A lone tyrosine at the start of a helix marks this site on the DUF4911 domain-containing protein from Calditerrivibrio nitroreducens. Around it lie charged side chains and an exposed strand edge, faced by an antibody Fv.

The target's sequence is: MTESSVKIKFIANRDQILYINSILDSYDGIGIMRTIDREKGYIAIYSTESQYEKVILLLKALKKEGIYIKDISVERSEDVDSW

The starting heavy and light chains are: VH: QVQLVQSGAEVKKPGASVKVSCKASGYTFTDYYLSWVRQAPGQGLEWMGWILPDLDIKSYNQKLQGRVTMTTDTSTSTAYMELRSLRSDDTAVYYCARSEGLTPGIGEYWGQGTLVTVSS VL: DIVMTQSPDSLAVSLGERATINCKSSQSLYNSDSGNNRLTWYQQKPGQPPKLLIYWASTRASGVPDRFSGSGSGTDFTLTISSLQAEDVAVYYCQSTYSPVGTFGQGTKLEIK

Predicted complex (target, then binder):
């Protein structure tokens, strides 16, 4: 049985988006980041039902080190490129 | 030790909103998920959503999306669930529940429940 | 969304006998990263909130008597009460906790025969 996508949406500072993506990419296969609106800092990470909890832990760690992350929501979704 | 104490019963008219509180004690509020679950009279359990207070991370039941807002106040260790545009079929007991460990959705400790009655 | 289907909807079992409640999910609940099945069982008595019995399909929650056990994997799960006691009369619910959507089964009412 294949897993559905888990979409994790949040707001980040525009100048920190590349850093967040580089950290996410350093973890093997837990998610793919998409910038939905660069000027407003709207970010979506597409993960899976088996991996999304690791993405939550990553966001917790990033926020603890001072990265601006706000309005985090998690949903089961197939919808790419929308908030 | 762990305790979740909910606000009292409410009677509302259709179209109104209700905000139910859940005050937590006996554990570190920000370290656990907190779920909201409701149960209409004589019916089964319906999951409404969960929140992780540490980051204000939320997941909502899509059937309720647009009408429900979950928030927390970490300074008072209190969670809130607001349901807007009430209908008669929103009449239910509303529960908050704290997770087992850092696991979304599992309800290890439960509040006593809050009856919300929606009638014209 | 994940659909959780319990069977039977109700059953009556004699004191001291075995009760078996089944739960089937519309997709596998096995989390290959954590190595466990994300299926949870609850007991609910009238006028009370639900009580956690089993999580991760087979792990008994603290304070739950040994007569309660959970088994199964993937899409098919079972709650077993090995020797029914009078205080076990309740409605039993399974719940998927695999997805960020925490879907409940419809419930199974257990009565004394």
């Amino acid at each position: 049985m294949t897993e559905s996508s888990v979409k994790i949406k949040f707001i980040a500072n525009r100048d920190q988006i590349l850093y967040i993506n580089s950290i996410l990419d350093s973890y093997d296969g837990i998610g793919i980041m998409r910038t939905i609106d660069r000027e407003k800092g709207y970010i979506a990470i597409y993960s899976t039902e088996s991996q999304y909890e690791k993405v939550i832990l990553l966001l917790k760690a990033l926020k603890k080190e001072g990265i601006y992350i706000k309005d985090i929501s998690v949903e089961r979704s197939e919808d790419v490129d929308s908030w | 030790q762990v305790q979740l104490v909910q606000s009292g019963a409410e009677v509302k008219k259709p179209g109104a909103s209700v905000k139910v509180s859940c005050k937590a004690s006996g554990y570190t509020f920000t370290d656990y998920y907190l779920s909201w679950v409701r149960q209409a009279p004589g019916q089964g359990l319906e999951w409404m959503g969960w929140i992780l207070p540490d980051l204000d991370i939320k997941s909502y039941n899509q059937k309720l999306q647009g009408r429900v807002t979950m928030t927390t106040d970490t300074s008072t260790s209190t969670a809130y669930m607001e349901l807007r545009s009430l209908r008669s079929d929103d009449t239910a007991v509303y529960y908050c529940a704290r997770s087992e460990g850092l696991t979304p959705g599992i309800g290890e400790y439960w509040g006593q429940g809050t009856l919300v009655t929606v009638s014209s | 969304d994940i659909v959780m289907t319990q069977s039977p909807d109700s059953l009556a079992v004699s004191l001291g006998e075995r009760a078996t409640i089944n739960c089937k999910s519309s997709q596998s609940l096995y989390n290959s990263d954590s190595g466990n099945n994300r299926l949870t069982w609850y007991q609910q008595k009238p006028g009370q909130p639900p009580k956690l019995l089993i999580y991760w399909a087979s792990t008994r929650a603290s304070g739950v008597p040994d007569r309660f056990s959970g088994s199964g994997s993937g899409t098919d799960f079972t709650l077993t009460i090995s020797s029914l006691q009078a205080e076990d009369v309740a409605v039993y619910y399974c719940q998927s906790t695999y997805s960020p959507v925490g879907t409940f089964g419809q419930g199974t009412k257990l009565e004394i025969k």

Numbering is sequential along each chain, and antibody residues are marked heavy or light. Every structure and effect described here comes from computation rather than measurement.

## Heavy 58 and 107

How does a variant with heavy K58H and G107F bind compared with the starting design? It is predicted to bind more tightly, and becomes the running best.

Heavy 58, in CDR-H2, pairs its backbone with target I72 and V74. Histidine keeps that pairing, adds a hydrogen bond to the I72 backbone and rests against target S73. Heavy 107 makes no steady contact before or after, so the histidine is the likelier cause, though neither substitution is tested alone.

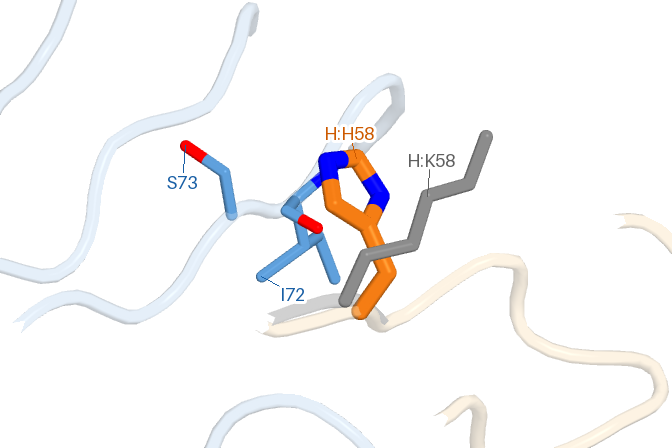
Heavy K58H beside target I72 and S73, with the old side chain gray, the new one orange and target residues blue. In every panel, a dashed line is a polar contact in that particular model; the discussion ignores those that don't recur across predictions.

## Heavy 56 and light 99

Are heavy D56N and light S99G an upgrade? No, more of a predicted sidegrade, and neither is kept.

Asparagine removes a negative charge near target D71. In CDR-L3, glycine trades the serine's hydrogen bond to target E49 for a backbone bond to target Y52. Gains and losses may cancel.

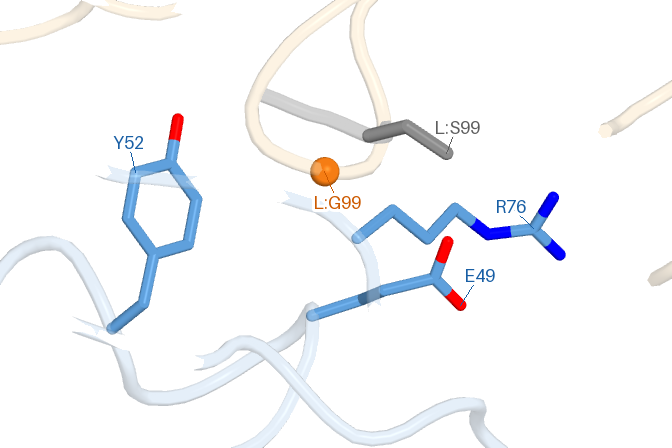
Light S99G with target E49, Y52 and R76.

## Heavy 103, light 31 and 33

Is binding tighter, looser or the same with heavy T103N plus light N31Q and D33Q? Much looser, by prediction.

Heavy 103 loses touch with target E53, and light 33 gives up its salt bridge to target K54. Light Q31 reaches target E49, but light Q27 and S99 lose their hydrogen bonds to it. The longer CDR-L1 side chains may disturb this polar network.

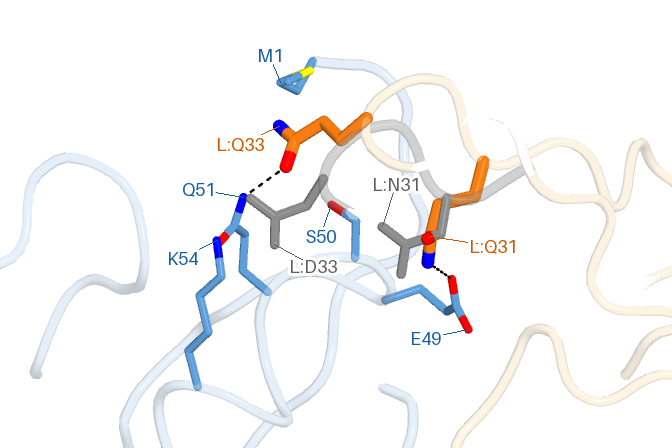
Light N31Q and D33Q near target E49, S50, Q51 and K54.

## Heavy 55, light 33 and 98

Is binding enhanced by heavy L55V with light D33S and Y98H? Yes, it is modelled as enhanced, and all three join the running best.

Valine keeps the leucine's contacts with target K60 and K63. Light S33 replaces the salt bridge with a hydrogen bond to target K54, retains target Q51 and bonds to the target S50 backbone, as light S32 now does too. Light H98 hydrogen-bonds to target E49, where tyrosine bonded to target E3. Shorter side chains may let the loops settle closer.

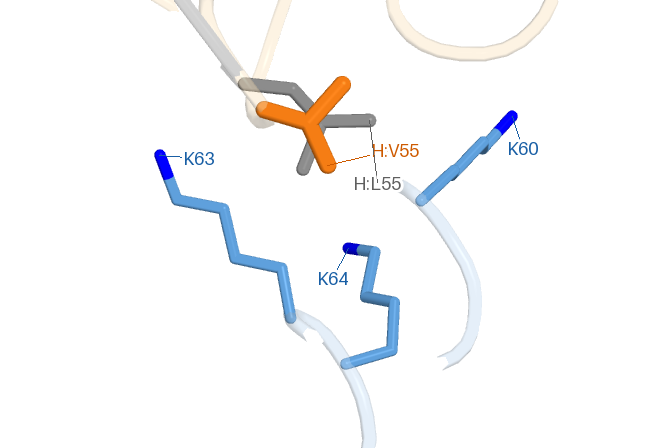
Heavy L55V against target K60, K63 and K64.

## Light 31 and 32

Which way does affinity move with light N31T and S32K? Downward, according to the prediction.

Threonine still meets target S50, as asparagine did, but lysine makes no steady contact. Light 32 and 33 both lose their bonds to S50, suggesting that CDR-L1 has shifted off its seat.

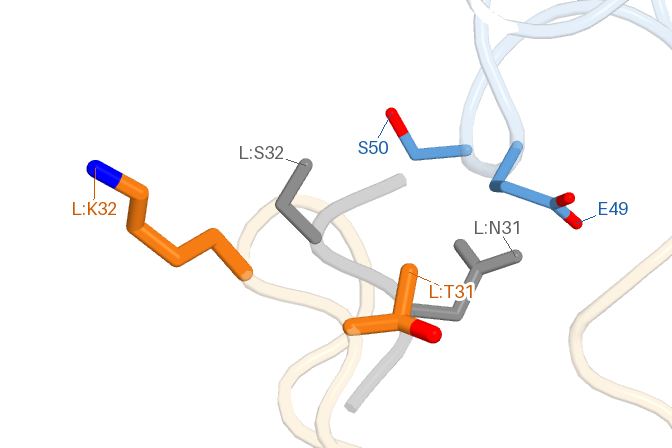
Light N31T and S32K near target E49 and S50.

## Heavy 54 and light 33

Does the antibody hold on as well with heavy D54E and light S33K? No, it is expected to hold less well.

Glutamate keeps the aspartate's charge yet loses its salt bridge to target K64. Lysine merely leans on target S50 and Q51, giving up the serine's hydrogen bonds, and may be repelled by target K54.

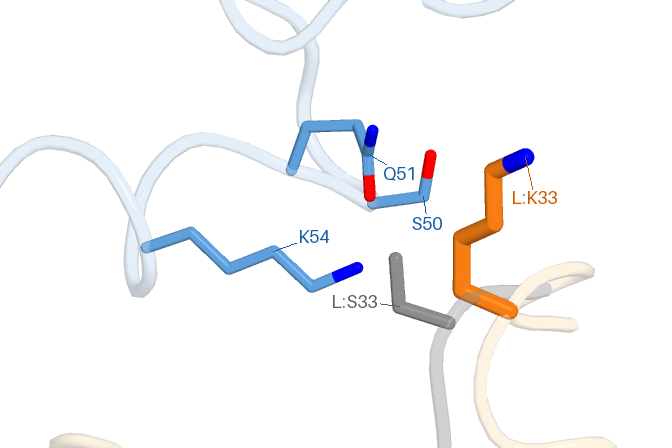
Light S33K with target S50, Q51 and K54.

## Heavy 103 and light 99

How does the variant with heavy T103K and light S99Y compare with the running best? Its predicted binding is far weaker.

Lysine turns a faint contact with target E53 into a salt bridge, and tyrosine spreads over target V6, E49 and Y52. Yet light Q27 loses target E49, and light N31 leaves target S50. The added bulk may displace neighbouring loops, outweighing the new contacts.

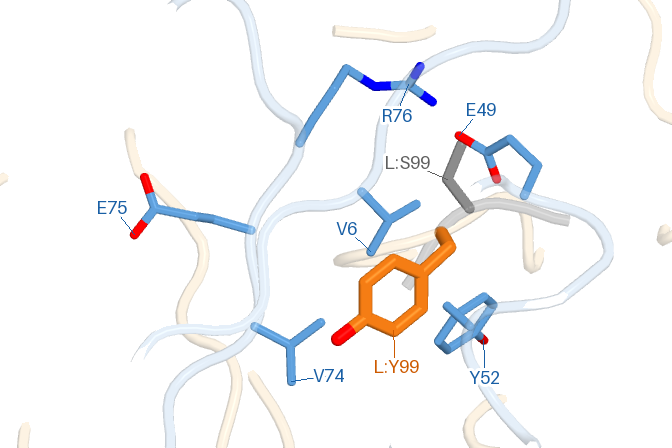
Light S99Y among target V6, E49, Y52 and R76.

## Heavy 55 and light 98

Are heavy V55L and light H98Y an upgrade? No, a predicted downgrade.

Both restore starting residues. Leucine touches the same target lysines as valine, while tyrosine switches its hydrogen bond from target E49 back to E3. Heavy D54 loses its salt bridge to target K64. Since light S33 remains, this step shows that the valine, the histidine or both contribute.

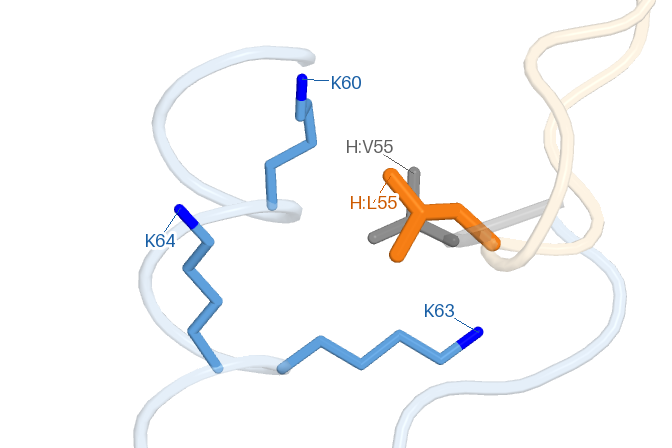
Heavy V55L beside target K60, K63 and K64.

## Heavy 58 and light 27

Do heavy H58R and light Q27I make binding tighter, looser or the same? About the same in the model, so the running best stands.

Arginine preserves the backbone pairing with the target strand but drops the histidine's extra contacts. Isoleucine cannot form the glutamine's hydrogen bonds to target E49 and R76. The contacts do not explain why these losses cost so little.

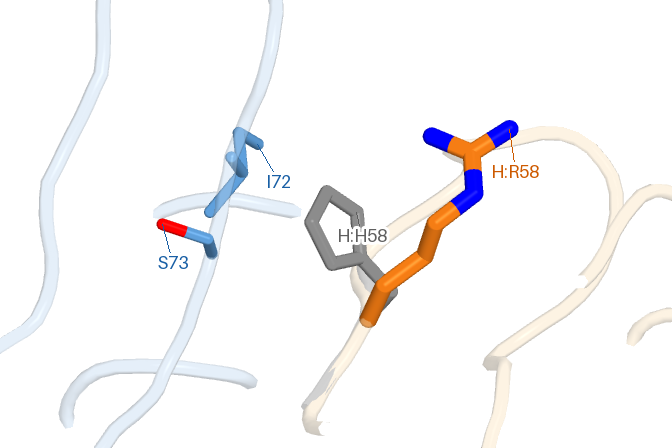
Heavy H58R alongside target I72 and S73.

## Light 27 and 100

Do light Q27L and P100D enhance binding? No, predicted binding is diminished.

Leucine forfeits the hydrogen bonds to target E49 and R76, but isoleucine did so without evident harm, which points toward the aspartate. Light P100 nestles against target V6, Y52 and V74. Aspartate abandons that hydrophobic patch and brings a negative charge near target E49.

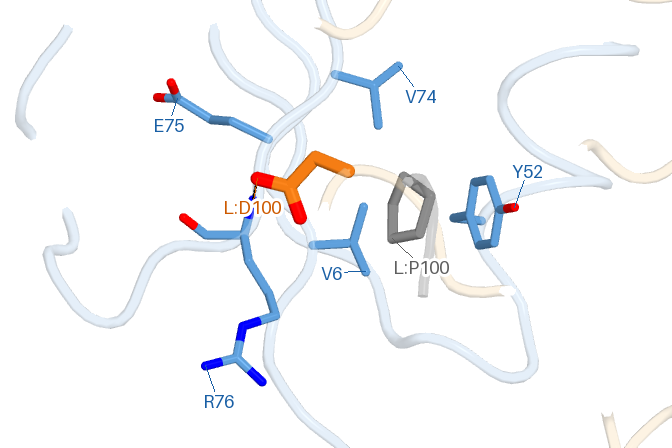
Light P100D with target V6, Y52, V74 and R76.

## Heavy 54 and 57

Where does affinity go with heavy D54E and I57Y? Sharply downward, in the prediction.

Heavy D54 had bridged to target K64, and heavy I57 lay against target I72. The variant cannot be placed reliably, so its contacts are unknown. D54E appeared earlier in a milder loss, hinting that tyrosine is too large here.

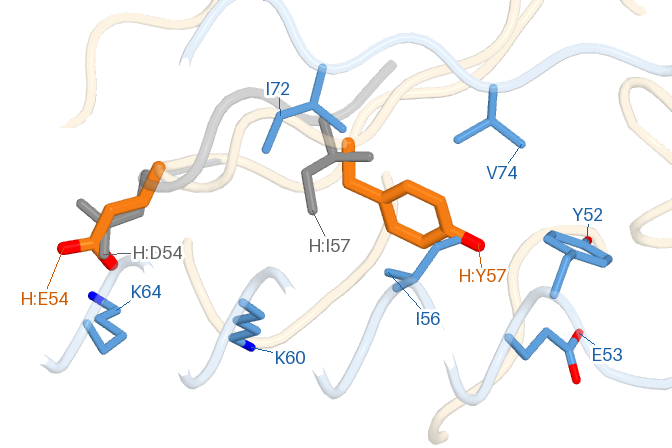
Heavy I57Y and D54E laid onto the earlier design's pose, near target I56, K60, K64 and I72.

## Heavy 33 and 52, light 99

Does the antibody hold on as well with heavy Y33F and L52Q plus light S99V? No, its computed hold is far weaker.

Both heavy positions lose their faint contact with target I56, and heavy W50 leaves it too. Valine swaps the serine's hydroxyl for contacts with target V6, Y52 and V74, while light Q27 again loses target E49. Crowding at light 99 and poorer cover of target I56 could both contribute.

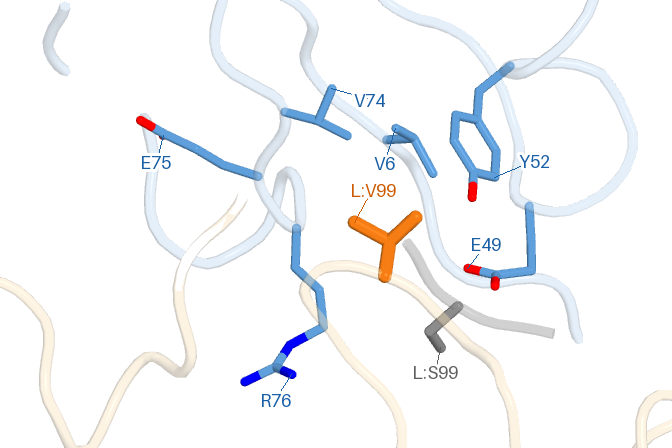
Light S99V among target V6, E49, Y52 and V74.

## Heavy 52 and 55

How does the variant with heavy L52Y and V55L bind relative to the running best? More weakly, the model predicts.

Heavy L52 only grazed target I56 and K60, whereas tyrosine leans on K60. Leucine keeps the valine's contacts, but heavy W50 loses target I56 and heavy D54 loses target K64. Enlarging both residues may overfill this part of CDR-H2.

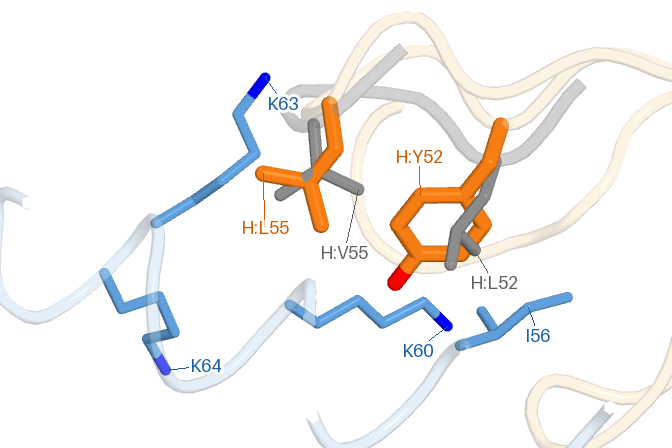
Heavy L52Y and V55L near target I56, K60 and K63.

## Heavy 59 and 104, light 100

Are heavy S59R and P104F with light P100S an upgrade? No, a large predicted downgrade.

No trustworthy pose emerges. Heavy S59 had bonded to the target V74 backbone, heavy P104 had brushed target Y52 and E53, and light P100 had covered the hydrophobic patch. Disturbing both contacts with V74 is a plausible cause, but the blame cannot be divided.

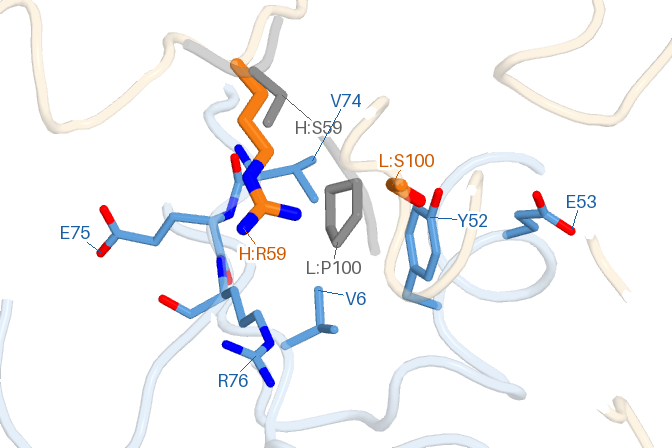
Light P100S and heavy S59R laid onto the earlier design's pose, near target V6, Y52 and V74.

## Heavy 52 and 57

Is binding tighter, looser or the same with heavy L52Y and I57A? Tighter, by prediction, and both enter the running best.

The new tyrosine now lies against target I56. Alanine still touches target I72, heavy V55 joins it there, and heavy D54 moves its salt bridge from target K64 to K60. Since L52Y fared worse alongside V55L, the ring may need small neighbours to fit.

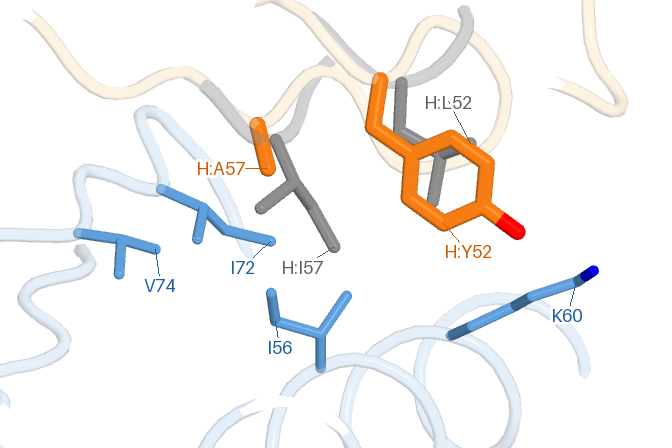
Heavy L52Y and I57A with target I56, K60 and I72.

## Light 99 and 100

Is binding enhanced by light S99R and P100A? No, it is predicted to be greatly diminished.

Serine had hydrogen-bonded to target E49 and R76. Arginine gains a salt bridge to target E78 but sits close to the like-charged R76, and light Q27 loses its hydrogen bonds. Alanine scarcely reaches target V74, probably leaving the proline's patch uncovered.

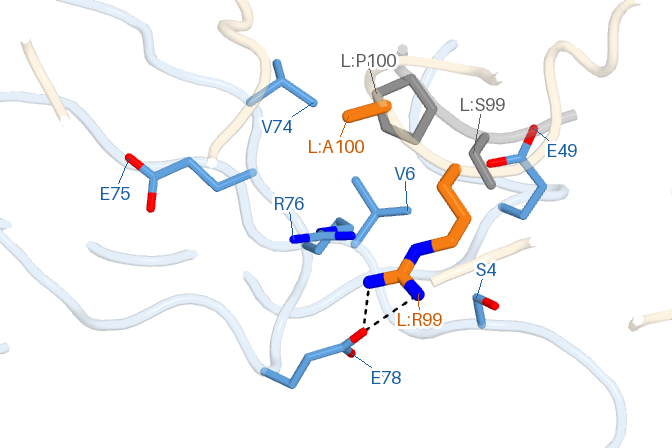
Light S99R and P100A near target V6, E49, R76 and E78.

## The resulting design

The overall best carries heavy L52Y, L55V, I57A, K58H and G107F with light D33S and Y98H. It is predicted to bind far better than the start, with a confidently modelled interface.

Its sequence is: VH: QVQLVQSGAEVKKPGASVKVSCKASGYTFTDYYLSWVRQAPGQGLEWMGWIYPDVDAHSYNQKLQGRVTMTTDTSTSTAYMELRSLRSDDTAVYYCARSEGLTPGIFEYWGQGTLVTVSS VL: DIVMTQSPDSLAVSLGERATINCKSSQSLYNSSSGNNRLTWYQQKPGQPPKLLIYWASTRASGVPDRFSGSGSGTDFTLTISSLQAEDVAVYYCQSTHSPVGTFGQGTKLEIK

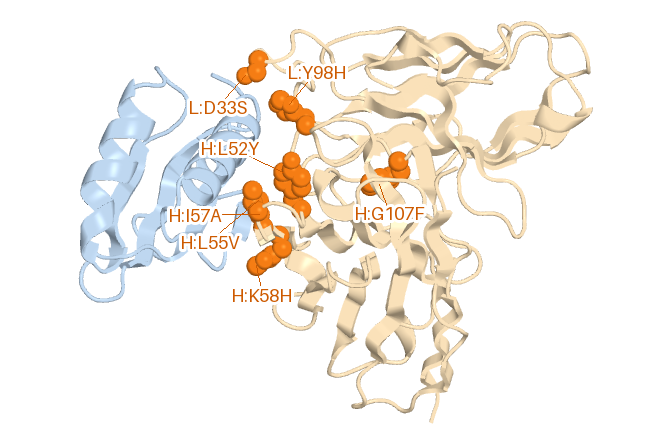
The final complex, with the target pale blue, the antibody pale orange and side chains that differ from the start as orange spheres.

What does this target want from a binder? The predictions favor a CDR-H2 that pairs with the strand edge at target I72 and V74 through heavy H58 and S59. They favor aromatic heavy W50 and Y52 over target I56, compact residues at heavy 55 and 57, and aspartate at heavy 54 near target K60.

On the light chain, they favor P100 against target V6, Y52 and V74, a small residue at 99, and short polar side chains at 31 to 33 along target S50, Q51 and K54. Light H98 sits by target E49, and light R38 pairs with target E53.

Most substitutions were tested in company, but the predictions argue against replacing light P100, enlarging light 99 or heavy 57, and putting long side chains at light 31 to 33. A new salt bridge may not repay the contacts it displaces.